User: The target is a DJ-1/PfpI domain-containing protein from the Fusarium oxysporum species complex.

Target sequence: MAFIHVGILVYDYQAIDVVGPVDLLHSANAGFLEVSKVFGPIDNDAISHAPNFIFHHVGITKDPIHLFTSAITLTPTTTVDECPELDIILLGGPNPVGFVLHPKYLDIIRRHINAGKLLFTTCTGSAVLASTGLLDGKNATINHAEYKWAKETYPAVN

Starting antibody Fv, numbered sequentially along each chain: VH: EVQLVESGGGLVKPGGSLRLSCAASGFSFSAYGMNWVRQAPGKGLEWVSYINIRGNLIYYADTVKGRFTISRDNAKNSLYLQMNSLRAEDTAVYYCARGQRLLAVWGQGTTVTVSS VL: DIVMTQSPDSLAVSLGERATINCKSSQSLSLFTKDDNRLTWFQQKPGQPPKLLIYWASDRASGVPDRFSGSGSGTDFTLTISSLQAEDVAVYYCQNDDEENRTFGQGTKLEIK

Folding the sequences together gives this model.
């Protein structure tokens, strides 16, 4: 069973932009399906085909970050400098007024894009990424498809 | 305790082959990119090769391209360097080092000597 | 390839005194701003593997004493030891932190005067 490393870059994003998608992915994990057997039978074939997502909340430091919404404070589980190699990066939507991504975040995103890996953005996260210039000179189609998944999960937020 | 232990060094004649191993423990080996770095006697450090966690992104220094092959076995927590067509200038201590960007964890090294 | 050139090649400094090691790159190491330089410093004591000291030109790695500091930007970088200790005797290397073709400086040997 290969683990899929999902990194969330922690900054002051809107809480539901990250919590929603992350919790949905976690609910599909083999370990979560095993625990869910207490509520009724679950097909062992479904469990054997379930993914193994590992979530990393990546900060510049491990100091707690106040999210943009909901009075939530999130403590990073790792840092950009210490984190495992990520398969997927998720960028939540911050308050777009005056927000600038930290250079260490720009570097890990650049390396991720250059390696051809999946990058998901939700809400204003795509605008923030576009404003960095990291997509300039790249194919315009990089990974918009997974943004639709997040929008379809929370359609009322438009 | 995080550890990297290299093995497989030895004396080999020019044109010969040698396979180095690096055993990892104390961390999730399959979650980190890995490197080989070498140091010739009395000389500085020279990066040799990098492999990512999936083995589908691999880089080599120009001095070893076509002769050396990096690989990994995540089930065995092991990194490998297959060295073919060895030359006297390949004589060095070979280190494995963990990190896709920062080389923060190093092994103690294994010595390769290429001599007639 | 980015060539990393260190100076001096060797340096002798009295205990408690300041030691300064310079590193010059053939190309700018900044990525997006003047403050995002991909320059790393390593310490290698005799008979030991290298140890990460400084990264991003100025960030100390975990467990590195406060007497070690890094500075510089673009093509010119400096490692400073504010008060030399006996255990700081080592060879110091700067490194261009490019994942596709990492390069090291030639090293600077630091000794007690």

Expert: All structures and binding changes here are computational predictions, not experimental observations.

User: What does VH Q100->G do?

Expert: Predicted binding is far weaker. The glutamine hydrogen-bonds to the backbone of target C83 and P84 and rests against E85. Glycine has no side chain to do this, which may matter in this background, and no reliable binding pose emerges.

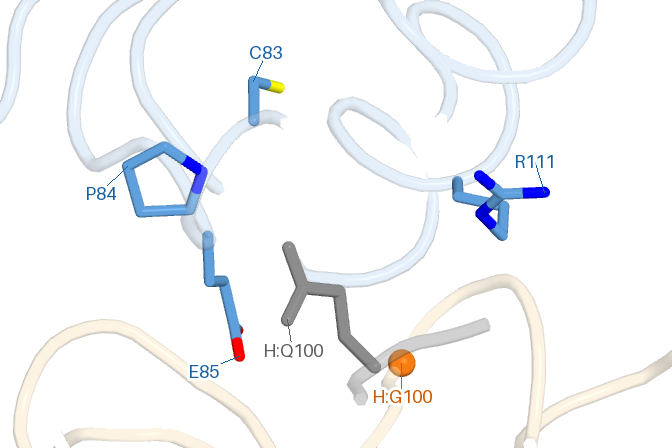
VH Q100->G near target C83, P84 and E85, with the old side chain gray, the new orange and target residues blue. Each close-up shows one of several predicted models, with close polar atoms joined by dashes; the text follows the consensus of the predictions, so the two can differ.

User: And VH L102->R?

Expert: The predicted effect is strongly negative. Leucine lies against target D81. Arginine might seem a natural partner for that acid, but the complex becomes uncertain, perhaps because the longer side chain fits poorly.

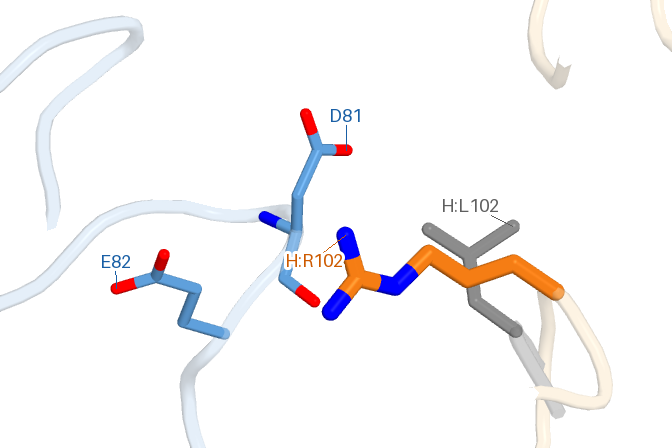
VH L102->R beside target D81 and E82.

User: What about VH A31->D with VL D36->N?

Expert: Predicted affinity is much lower. VH A31 touches target P84 and shares a backbone hydrogen bond with E85, while VL D36 grazes target P103. The variant has no dependable pose. An acid near target E85 could be repelled, though neither mutation is tested alone.

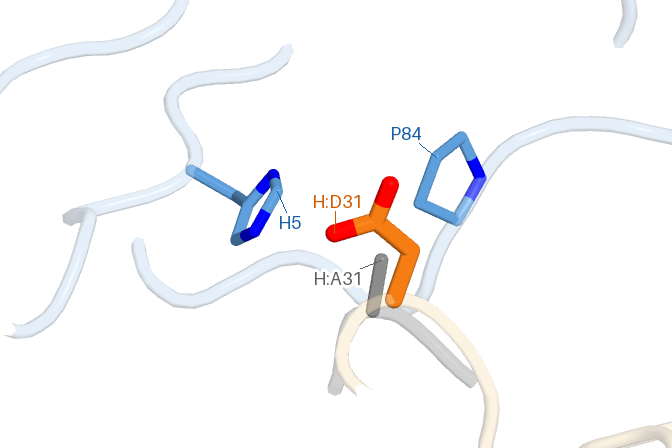
VH A31->D beside target H5 and P84.

User: How do VL R38->W and VL E99->W fare?

Expert: They are predicted to diminish binding. VL W38 replaces a positive charge near target R110 with packing on P103, K104 and D107, and VL W99 keeps the contact with target R111. However, VL L31 and W56 both lose target D107, suggesting that the added bulk displaces useful neighbors.

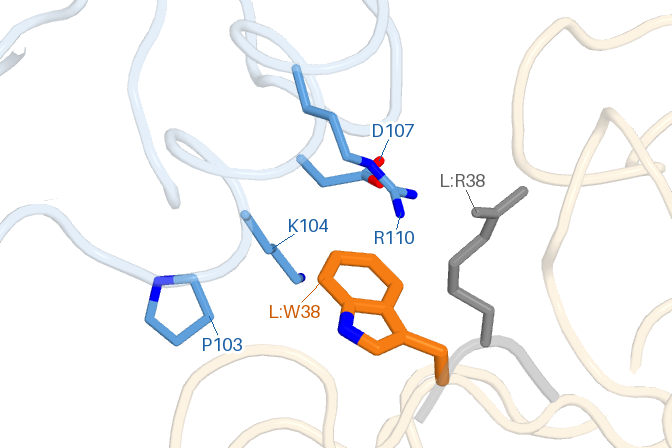
VL R38->W among target P103, K104, D107 and R110.

User: Suppose we combine VH G33->N, VH R101->I, VL L31->W and VL D59->L?

Expert: That is computed to be highly unfavorable, with no convincing placement. It removes the salt bridges from VH R101 to target D81 and D107, and from VL D59 to target K104. Those losses are plausible causes, but the other mutations, beside target E85 and D107, may contribute.

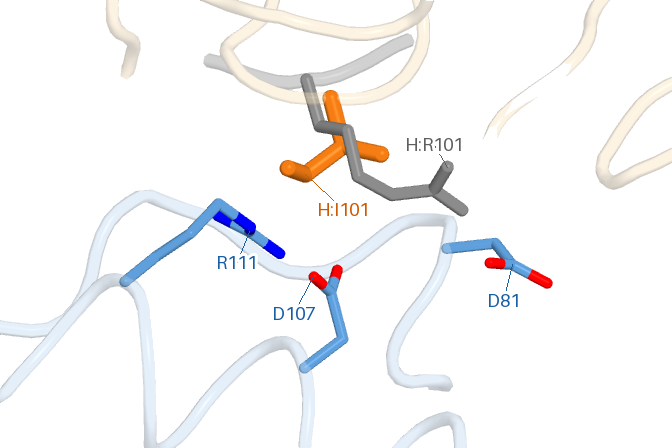
VH R101->I, overlaid on the incumbent's pose, near target D81, D107 and R111.

User: What of VH R54->L with VL F32->K, R38->D and Y55->N?

Expert: Predicted binding is much weaker. In the incumbent, VH R54 bonds to target D87 and the F3 backbone, VL F32 covers target L106, D107 and R110, and VL Y55 hydrogen-bonds to target D81. Easing repulsion between VL R38 and target R110 apparently cannot compensate for replacing them, although the new contacts are unresolved.

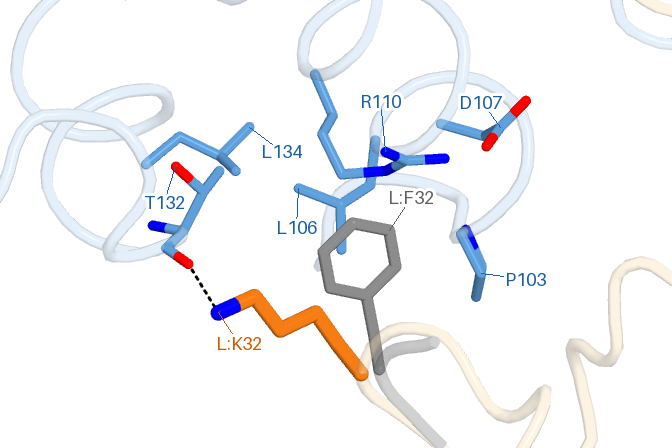
VL F32->K near target P103, L106, D107 and R110.

User: And VH Q100->Y alone?

Expert: It is predicted to diminish binding sharply. Tyrosine's ring may fit poorly where glutamine meets the backbone of target C83 and P84, but there is no trustworthy pose to confirm this.

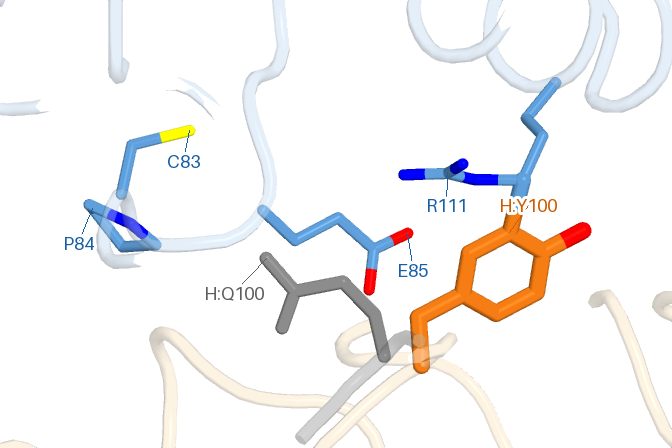
VH Q100->Y beside target C83, P84, E85 and R111.

User: What happens with VH A31->D and R54->V?

Expert: The predicted effect is strongly negative, and the docking is uncertain. Adding an acid near target E85 while removing the salt bridge to D87 probably makes a poor match for this acidic loop.

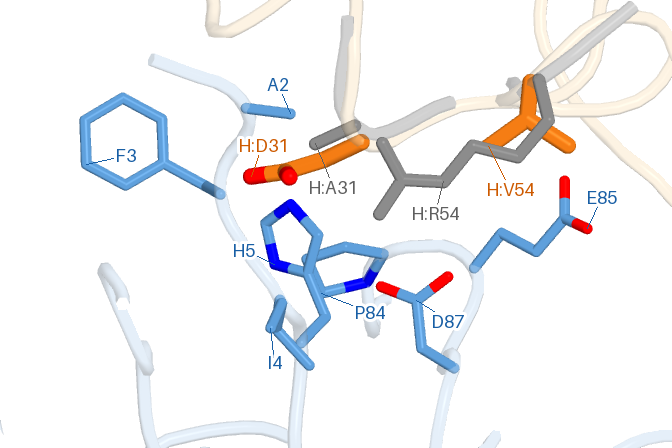
VH A31->D and R54->V, overlaid on the incumbent's pose, near target F3, P84, E85 and D87.

User: And those two together with VH I53->F and Q100->G?

Expert: Predicted affinity is far lower, so the starting design remains the incumbent. VH A31, I53 and Q100 all contact target E85, so much of the hold on that loop changes at once. Without a settled pose, the individual effects are unclear.

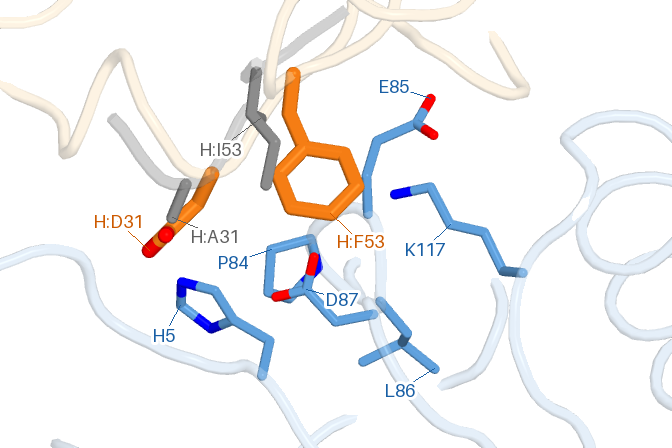
VH I53->F and A31->D near target H5, P84, E85 and D87.

User: How about VH I53->K with VL D59->E?

Expert: This pair is predicted to boost binding and is carried forward. VH K53 keeps the backbone bonding and packing with target E85, adding another hydrogen bond to its backbone and a salt bridge to D87. VL E59 still pairs with target K104. VH A31, N52 and R54 lose contacts with target P84, E85 and F3, respectively. The lysine's charge match is the likelier explanation, but it is not isolated.

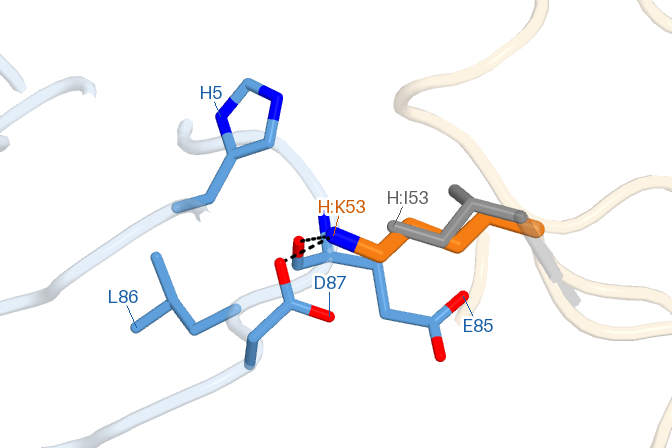
VH I53->K beside target H5, E85, L86 and D87.

User: What about VH L102->W with VL T33->P, D36->N and R38->Y?

Expert: Against the new incumbent, predicted binding is far weaker. VH L102 sits on target D81, VL T33 and D36 lie by target P103, and VL R38 is near target R110. Larger rings or a proline-stiffened loop could spoil the fit, but no clear pose shows how.

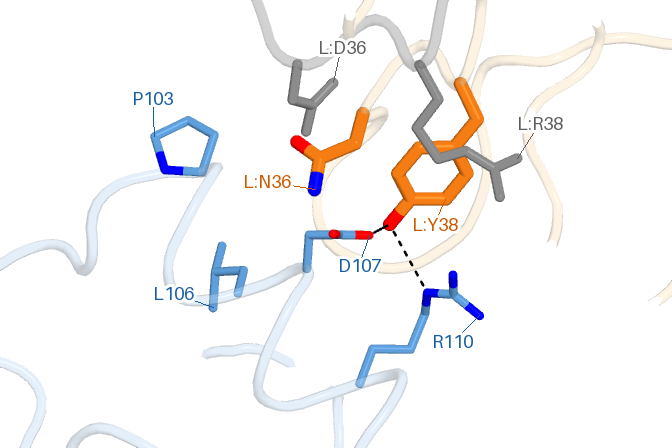
VL R38->Y and D36->N near target P103, L106, D107 and R110.

User: What does VH N52->H do?

Expert: It is computed to be unfavorable. Asparagine only brushes target E85, whereas histidine presses against E85 and A115. Meanwhile VH Q100 trades its contacts with target C83 and E85 for R111, so the ring may disturb the neighboring fit.

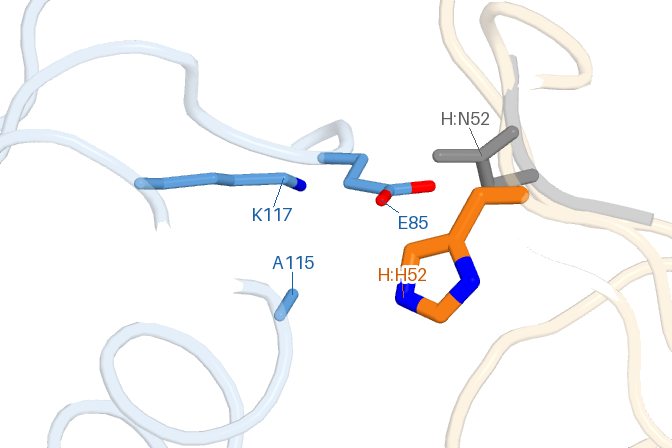
VH N52->H beside target E85, A115 and K117.

User: And VH G33->N, K53->W and R101->K with VL D36->E?

Expert: Predicted affinity is much lower, with no credible pose. Tryptophan cannot keep VH K53's salt bridge to target D87, and lysine may not reproduce VH R101's fit against target D81 and R111. The mutations beside target E85 and P103 could also contribute.

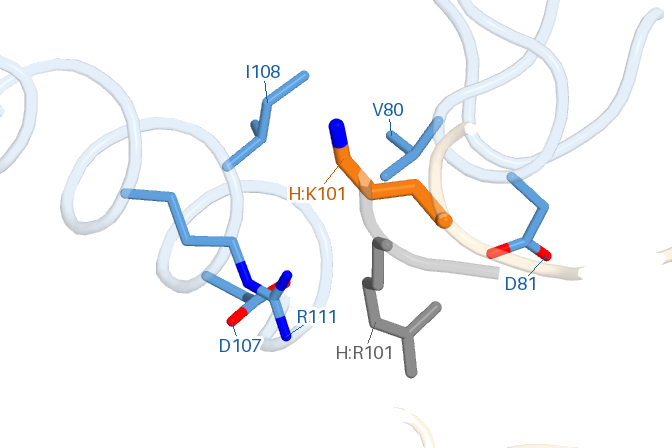
VH R101->K near target D81, D107 and R111.

User: How does VH A31->W fare?

Expert: Predicted binding is stronger, and this becomes the incumbent. Tryptophan retains the backbone hydrogen bond to target E85 and spreads over H5, I54 and P84, probably burying surface that alanine leaves open. VH N52 also regains its hydrogen bond to target E85, and VL R38 gains a salt bridge to target D107.

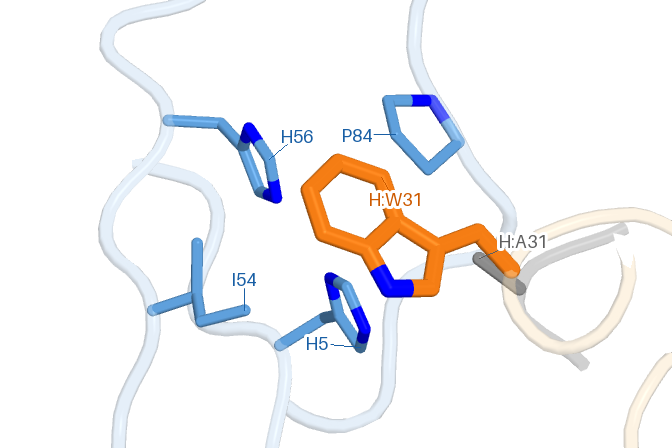
VH A31->W among target H5, I54, H56 and P84.

User: What about VH Q100->G with VL R38->L, Y55->W and E59->D?

Expert: The predicted effect is positive, and all four are kept. VL L38 gives up the bridge to target D107 but removes a positive charge near R110 and R111. VL W55 extends its packing from target D81 to K104, and VL D59 retains the bridge to that lysine. VL L31 and F32 gain contacts with target R110 and P103, respectively.

VH G100 makes no lasting contact, and polar bonds to target D81 and E85 are lost elsewhere. Since this glycine alone is highly unfavorable in the starting design, reduced repulsion, added packing or the previously retained mutations may compensate here.

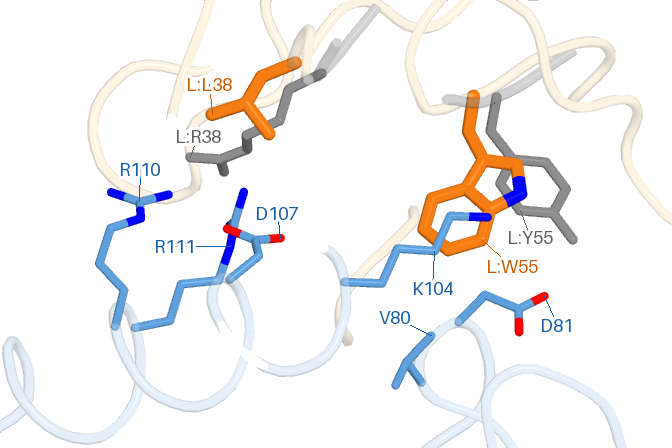
VL R38->L and Y55->W near target D81, K104, D107, R110 and R111.

User: And VH G33->D?

Expert: Predicted affinity is lower. Glycine scarcely reaches target E85, while aspartate puts a negative charge against it. VH K53 loses a backbone hydrogen bond to that residue, consistent with repulsion, and VH R101 loses its packing on target D81.

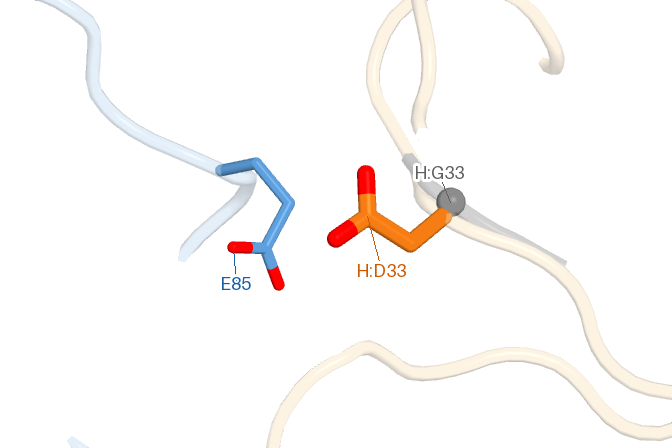
VH G33->D beside target E85.

User: What do VL F32->I and W56->D do?

Expert: They are computed to be unfavorable. VL I32 keeps target L106 but exchanges P103 and D107 for T132 and L134. VL W56 covers target P103, K104 and D107, whereas aspartate only skims K104. Lost aromatic packing is the likely cost.

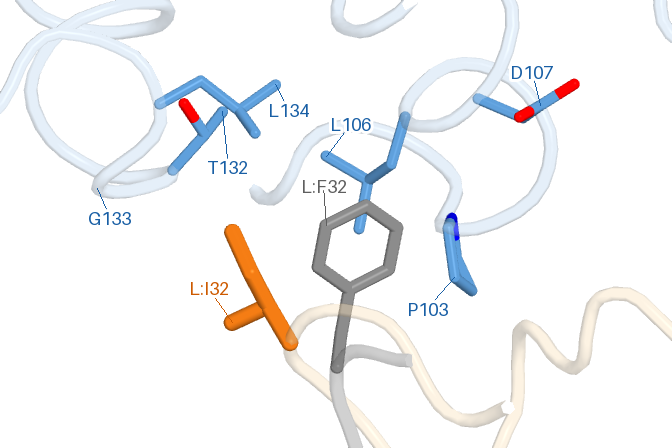
VL F32->I near target P103, L106, D107, T132 and L134.

User: Which design is best overall?

Expert: It carries VH A31->W, I53->K and Q100->G with VL R38->L and Y55->W, while VL position 59 is back to aspartate. Its predicted binding is far stronger than the starting design's, and its interface is modelled with confidence.

Final sequences: VH: EVQLVESGGGLVKPGGSLRLSCAASGFSFSWYGMNWVRQAPGKGLEWVSYINKRGNLIYYADTVKGRFTISRDNAKNSLYLQMNSLRAEDTAVYYCARGGRLLAVWGQGTTVTVSS VL: DIVMTQSPDSLAVSLGERATINCKSSQSLSLFTKDDNLLTWFQQKPGQPPKLLIWWASDRASGVPDRFSGSGSGTDFTLTISSLQAEDVAVYYCQNDDEENRTFGQGTKLEIK

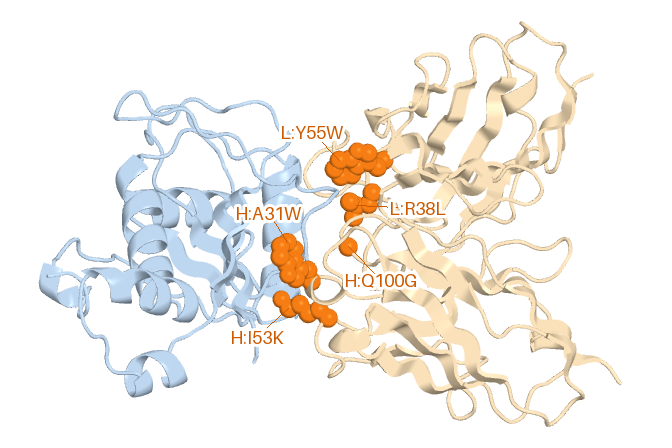
The final complex, with the target pale blue, the binder pale orange and side chains that differ from the start as orange spheres.

User: What does this target want from a binder?

Expert: Along the target's acidic loop, the predictions favor positive side chains at VH 53 and 54 for target D87, plus backbone hydrogen bonds to E85. They also favor a large aromatic at VH 31, covering target H5, I54, H56 and P84.

Around target D81 and the P103 to R111 helix, they favor aromatics at VL 32, 55 and 56 and leucines at VL 31 and VH 102. VH R101 pairs with target D107, VL D59 pairs with target K104, and a modest neutral residue seems to suit VL 38. Most of these preferences are inferred from combined mutations.

The predictions argue against acids near target E85, bulky rings at VH 52, VH 100 or VL 38, arginine at VH 102, and removing VH Q100 without support elsewhere.